A binder for this site on the DUF892 family protein from Mucilaginibacter faced a mixed chemical problem: a helical surface rich in carboxylates, which are costly to strip of water, interspersed with hydrophobic side chains, which favor burial. All structures and outcomes here came from computational prediction, and none from an assay.

The target sequence was: MEKPFLCGNLQLNENSLNKVFLFNLNEIYSILQSLTQNLPVLADKTYYGDLHNVVEELLSEVYEQADHVETIFLQLKEEPTKNCSPTANDIFQLANYYHEDENQHKLSNDLALVFHLQQILVVKCHYFHLLKSIANSMDDIIVKENIQYCFDQCAENQTLFKLIAKEYMESRVNVFL

The 63-residue minibinder began as: SKDEYLDRLQEKLVRIFLYSFDNGEEPSDEDLEYLEEKLDEAEEFVDENWEEIAEFLDLDPDD

Predicted complex (target, then binder):
Amino acid sequence: MEKPFLCGNLQLNENSLNKVFLFNLNEIYSILQSLTQNLPVLADKTYYGDLHNVVEELLSEVYEQADHVETIFLQLKEEPTKNCSPTANDIFQLANYYHEDENQHKLSNDLALVFHLQQILVVKCHYFHLLKSIANSMDDIIVKENIQYCFDQCAENQTLFKLIAKEYMESRVNVFL
Amino acid sequence: SKDEYLDRLQEKLVRIFLYSFDNGEEPSDEDLEYLEEKLDEAEEFVDENWEEIAEFLDLDPDD
């Protein structure tokens, strides 16, 4: 008997849900580790001091988020995998295209970096949002609190980068100086 | 809540602003006026976009 795709009963057992959680926890951990390596390089490519400060704050938060994820691994009695996420590799490969001849293209290089960081933040926030959704069905307050902290930081950064992008795209770029 | 979200965002803006003064210098009156403008812009943006932000946060926008 075939059923419409929305009418089927989907039963998720706790073990399958935990495996999905752990897989995506390893994915975000790999992304965070890649960010600790790449964000200092991107910070050095900024032209405007306020953008540099924004990238430094983002880096500081990435270290905090990595610590929270490690706390979750300890709570679940699991070890991070050693494998590099393909997603982490793909996200950062384009950074080098946007800083050709930094001396002649300072404003456009900054704007390209802002757009690139927005893409990275969408991916990061997606993973913490997914983990939050799974953690809400888990009976572990430590897991829930650590994911919520990371998700809240990512959501705040989404709003922050919308403000930054708006300022670069409008006459307000000079006010940032 | 919206007020809590805005408070956290504005605290982040203050931290970002203060990185320029890690050398021990104090902000001038002009620097503080600049910061106030950024905080006001953030408040205006959150007020104007709260329904979208709340949906993203899995919150009831009326709370």

Its first helix lay against the target around N53 to E61 and D152 to L160, while its second reached target residues including F151, K162 and L163. Each variant was made from, and compared with, the best design so far, called the parent sequence. Mutations always refer to the binder.

L59E raised the predicted affinity and was carried forward. Neither leucine nor glutamate at this loop position held a stable contact with the target, so the contacts did not explain the gain.

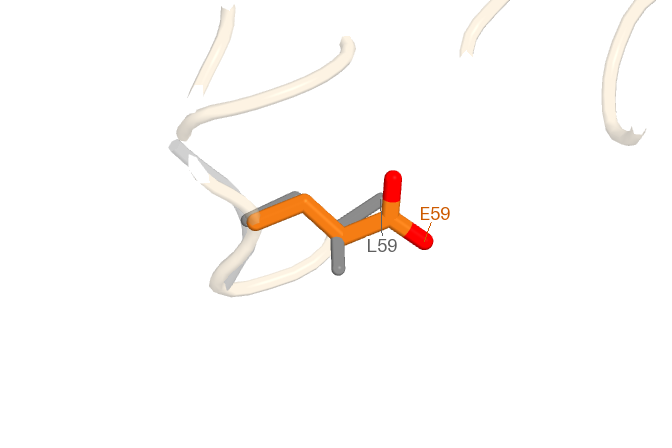
L59E is shown with the old side chain in gray and the new in orange; target residues, blue in other close-ups, are too distant to appear. Here and below, any dashes link polar atoms that lie close in one sampled model; some don't hold up in repeat predictions, and the text doesn't count them.

F45S left the predicted affinity about the same and was not kept. On helix 2, phenylalanine had rested against target T159, K162 and L163. Serine reached only L163, while binder N49 gained a hydrogen bond to target K162. The aromatic ring therefore appeared dispensable.

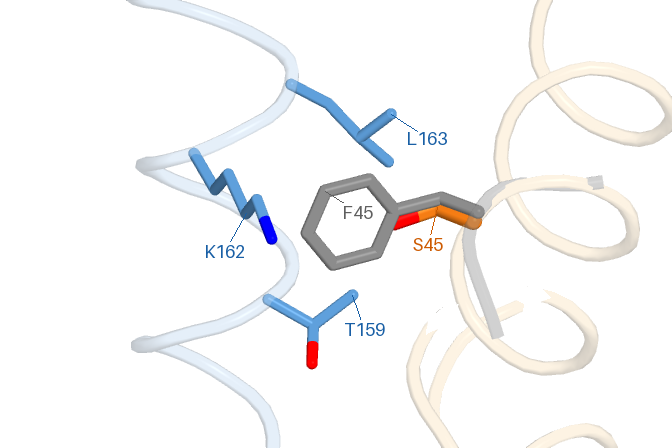
F45S is shown with target T159, K162 and L163.

The variant combining R15H, I16V and F17Y was expected to be a much weaker binder. Histidine made a hydrogen bond to target E57 in place of arginine's salt bridge, and the shorter valine no longer reached target L160, although the tyrosine settled against target D50. Losing both charge and hydrophobic reach plausibly outweighed that addition, but the effects could not be separated.

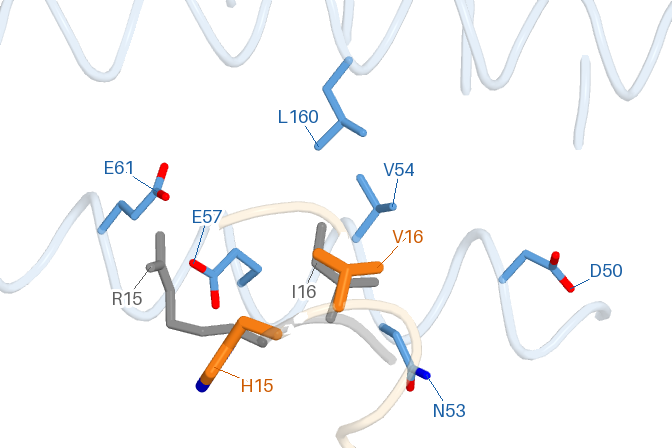
I16V and R15H are shown with target N53, V54, E57 and L160.

With R8N, K12H and D58L, predicted affinity was far lower. In the parent sequence, binder R8 had formed a salt bridge with target E156, binder K12 with target E61 and E156, and binder D58 with target K132. The variant could not be placed reliably on the target, perhaps because all three complementary charges had gone at once.

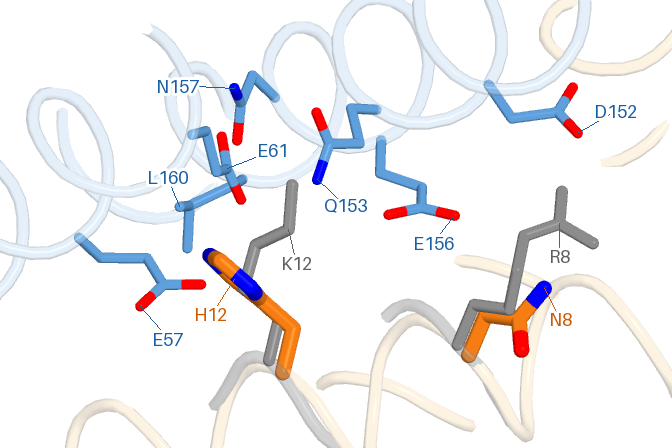
K12H and R8N are overlaid on the parent's pose, beside target E61, D152, E156 and N157.

L13I, Y19R and F45Y together gave a higher predicted affinity, and all three entered the parent sequence. Arginine preserved the old tyrosine's packing against target N53, E56 and E57, and replaced its hydrogen bond to E57 with a salt bridge. Binder position 13 still only grazed target L160, and position 45 kept the same partners. A new positive charge beside acidic residues was the likeliest explanation, although no variant isolated it.

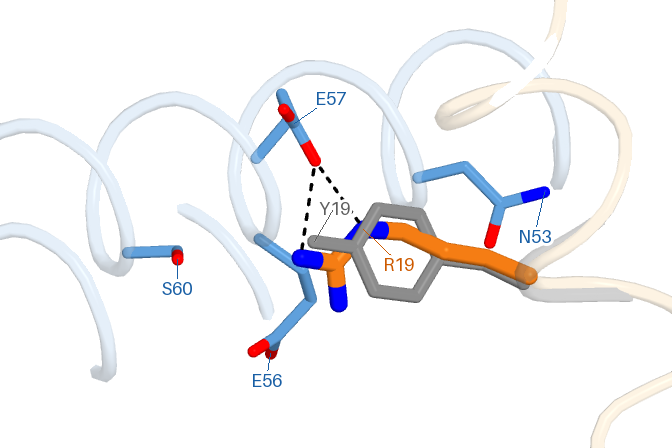
Y19R is shown with target N53, E56, E57 and S60.

R19K, Y45I and I53R lowered the predicted affinity sharply. Binder R19 had paired with target E57, binder Y45 had covered target T159, K162 and L163, and binder I53 had just reached target T159. No trustworthy pose emerged for comparison. Lysine retained the charge, so the cause may have been side-chain shape, or the arrival of arginine at a formerly hydrophobic position.

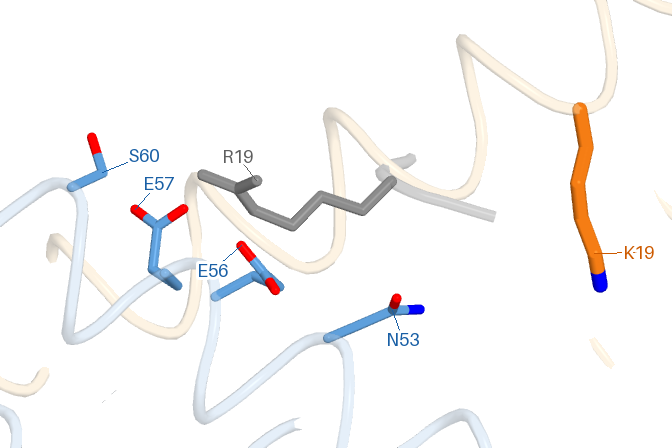
R19K is overlaid on the parent's pose, beside target N53, E56 and E57.

Combining I16R, Y45W and L57D was expected to produce a far weaker binder. Binder I16 had fitted against target N53, V54 and E57, and binder L57 against target F151. The new arrangement was too uncertain to interpret. Charging two hydrophobic contacts was a plausible cause, though the bulk of tryptophan could also have contributed.

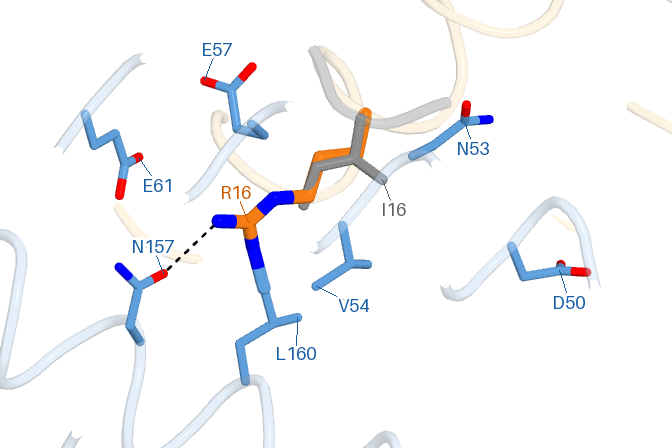
I16R is shown with target N53, V54, E57 and L160.

For R8N, R15M and I16M, predicted affinity was lower. Asparagine hydrogen-bonded to target E156 where arginine had formed salt bridges with both D152 and E156, and binder M15 gave up the bridge to target E57. Binder M16 reached target L160 but lost its contacts with N53. The missing charge pairs probably mattered, without being separable from the altered packing.

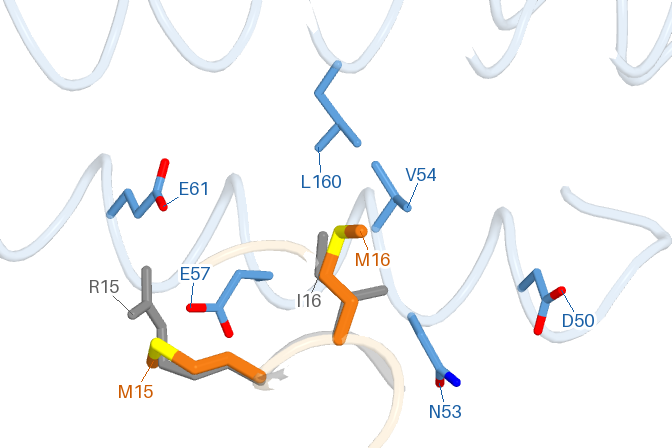
I16M and R15M are shown with target N53, V54, E57 and L160.

E52I made little difference to predicted affinity, and the parent sequence stood. Although this glutamate had paired with target K162 in the starting design, it had no persistent contact in the parent sequence, and isoleucine made none either. That early salt bridge thus seemed unimportant.

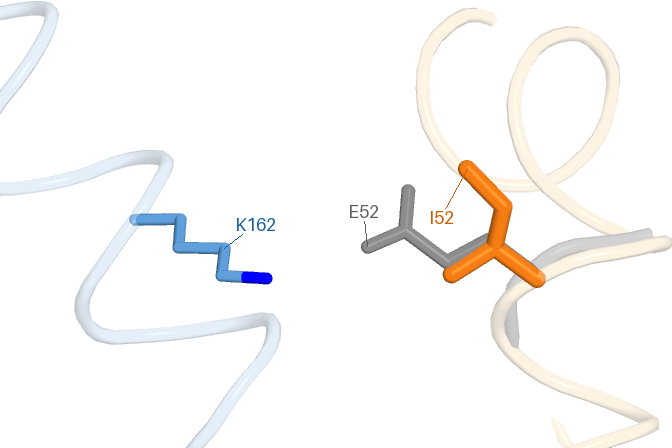
E52I is shown with target K162.

The mutations Y5R, I16N and D58Y brought a large drop in predicted affinity. Binder Y5 had lain across target A155, E156 and T159, hydrogen-bonding to T159 and the A155 backbone; arginine offered only a salt bridge to target D152. Asparagine put a polar amide against target V54, and binder Y58 leaned on target H129 without the former bridge to K132. An extra salt bridge to the acidic surface apparently could not repay these losses.

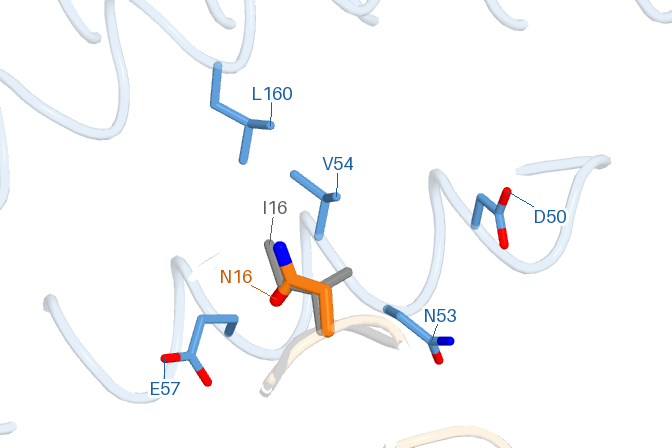
I16N is shown with target N53, V54 and E57.

After E41Q, predicted affinity was essentially unchanged, and the mutation was set aside. Both side chains merely brushed target L163, suggesting that the charge at this peripheral position mattered little.

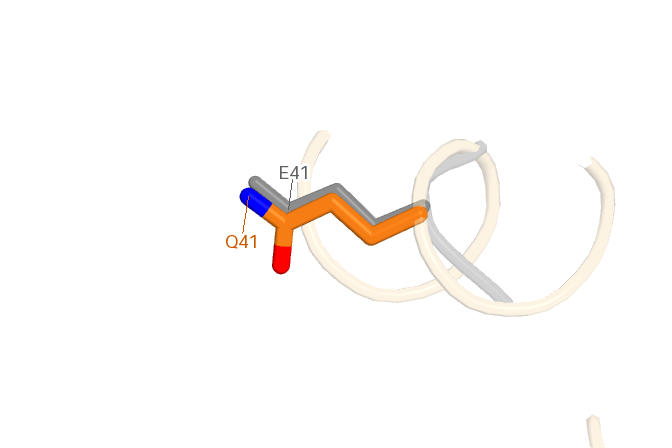
E41Q is shown with no target residue near enough to draw.

The I53L variant was expected to bind about as well as the parent sequence, which was retained. Either isomer made only marginal contact with target T159. Contacts shifted elsewhere, including a new salt bridge from binder R15 to target E61, without a net benefit.

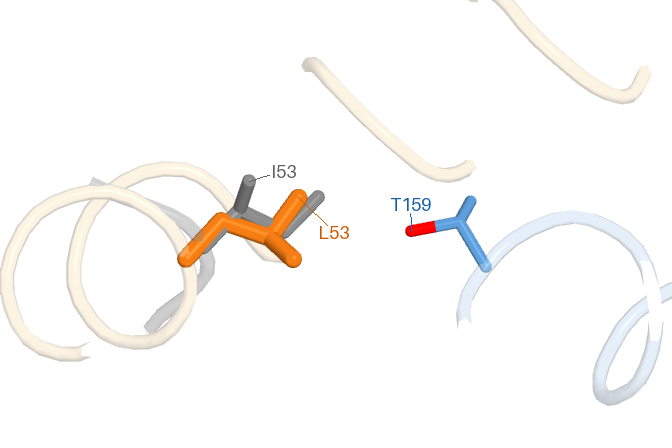
I53L is shown with target T159.

K12F, E41D and F56Y yielded a much lower predicted affinity. Binder K12 had anchored a polar network, with salt bridges to target E61 and E156 and hydrogen bonds to target N157 and the Q153 backbone. Phenylalanine filled the space against target E57, E61, N157 and L160 but could supply none of those bonds. Binder D41 remained peripheral, and binder Y56 exchanged contact with target C125 for a hydrogen bond to Q158. Covering carboxylates with an uncharged ring was the most plausible cost, though it was not tested alone.

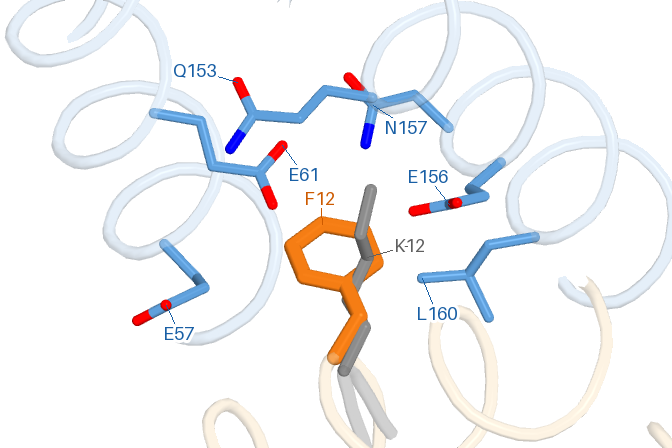
K12F is shown with target E57, E61, Q153, E156 and N157.

The variant carrying R19D, E41I and A42V was expected to be a weaker binder. Aspartate placed a negative charge near target E57, where arginine had made a salt bridge. Binder V42 gained packing against target L163, which binder I41 still scarcely reached, and binder K38 lost its bridge to target E167. Repulsion at position 19 offered a reasonable, if partial, explanation.

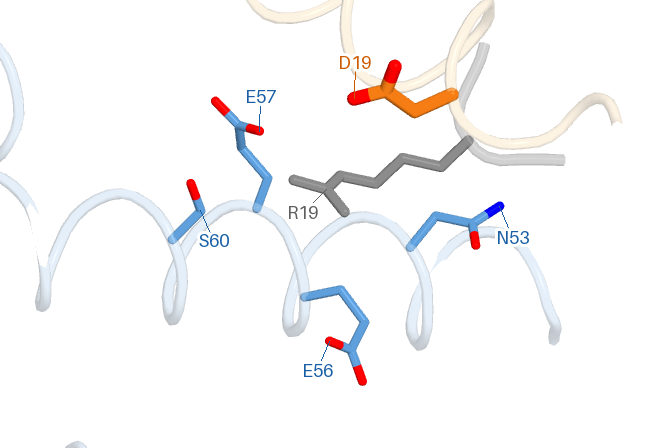
R19D is shown with target N53, E56 and E57.

When Y5L, E52G and I53W were introduced, predicted affinity fell steeply. Leucine touched only target E156, losing the tyrosine's packing and hydrogen bonds at target A155 and T159. Tryptophan added contacts with target Q158, T159 and K162, but these did not rescue the variant. The missing tyrosine may have been responsible, and glycine may also have destabilized helix 2.

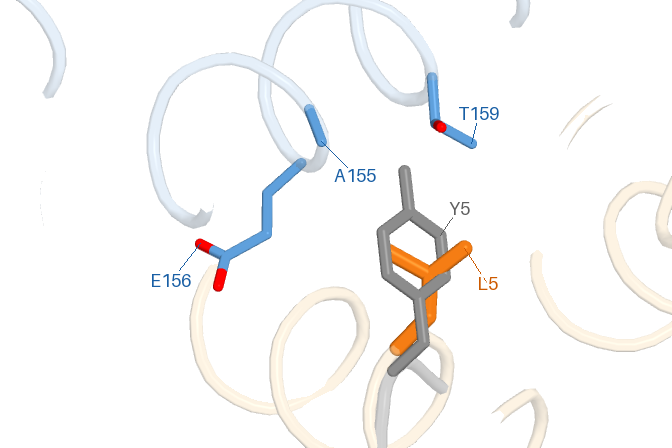
Y5L is shown with target A155, E156 and T159.

L9H, R15E and Y34I were together predicted to make a far weaker binder. Histidine kept leucine's contacts with target T159 and L160, but with a more polar group. Glutamate faced target E57 with a like charge, and isoleucine lost the tyrosine's hydrogen bond to target D50. Any of these could have contributed.

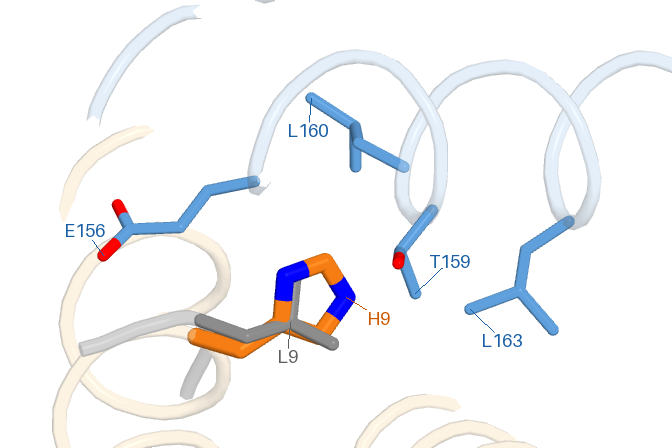
L9H is shown with target E156, T159, L160 and L163.

I16D resulted in a far lower predicted affinity. Aspartate still lay against target V54 and E57, but lost the contacts with N53 and brought its charge close to that of E57. Nearby, binder K12 lost its bonds to target E156 and the Q153 backbone. This single mutation tied the loss to position 16, probably because a carboxylate suited neither the hydrophobic neighbor nor the acidic one.

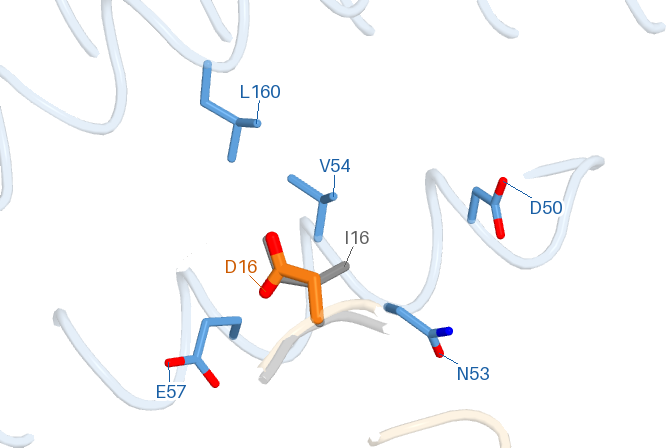
I16D is shown with target N53, V54, E57 and L160.

The best design overall carried L13I, Y19R, F45Y and L59E, and had a confidently modelled interface and a higher predicted affinity than the start. Its sequence was: SKDEYLDRLQEKIVRIFLRSFDNGEEPSDEDLEYLEEKLDEAEEYVDENWEEIAEFLDEDPDD

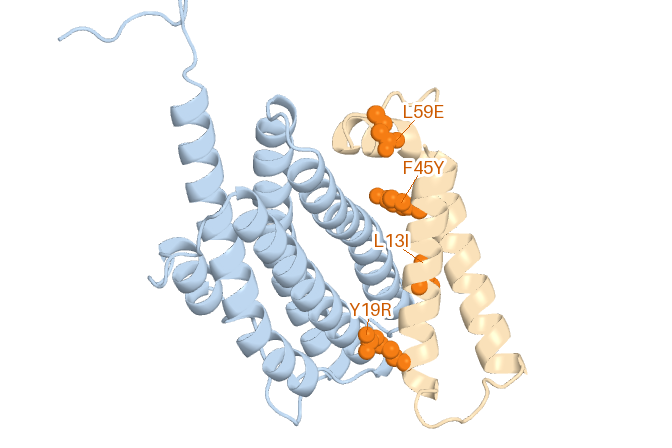
The final complex is shown with the target in pale blue, the binder in pale orange and the side chains that differ from the start as orange spheres.

Taken together, the predictions favored a first helix presenting positive charges to the target's acids: binder R8 to D152 and E156, K12 to E61 and E156, and R15 and R19 to E57. Alongside these they favored tyrosine at binder position 5, to pack and hydrogen-bond around target A155 and T159, leucine at 9 against target L160, and isoleucine at 16 against target V54. Further along, the best design retained hydrophobic F56 and L57 against target F151, and D58 paired with target K132. Most of these preferences were inferred from combined mutations; single mutations supported only glutamate over leucine at 59 and isoleucine over aspartate at 16, while binder positions 41, 45, 52 and 53 each tolerated the one substitution tried alone. The predictions disfavored variants that put acids near target E57, replaced hydrophobic contacts at binder positions 9, 16 or 57 with polar groups, or dismantled the bonds made by binder Y5 and K12.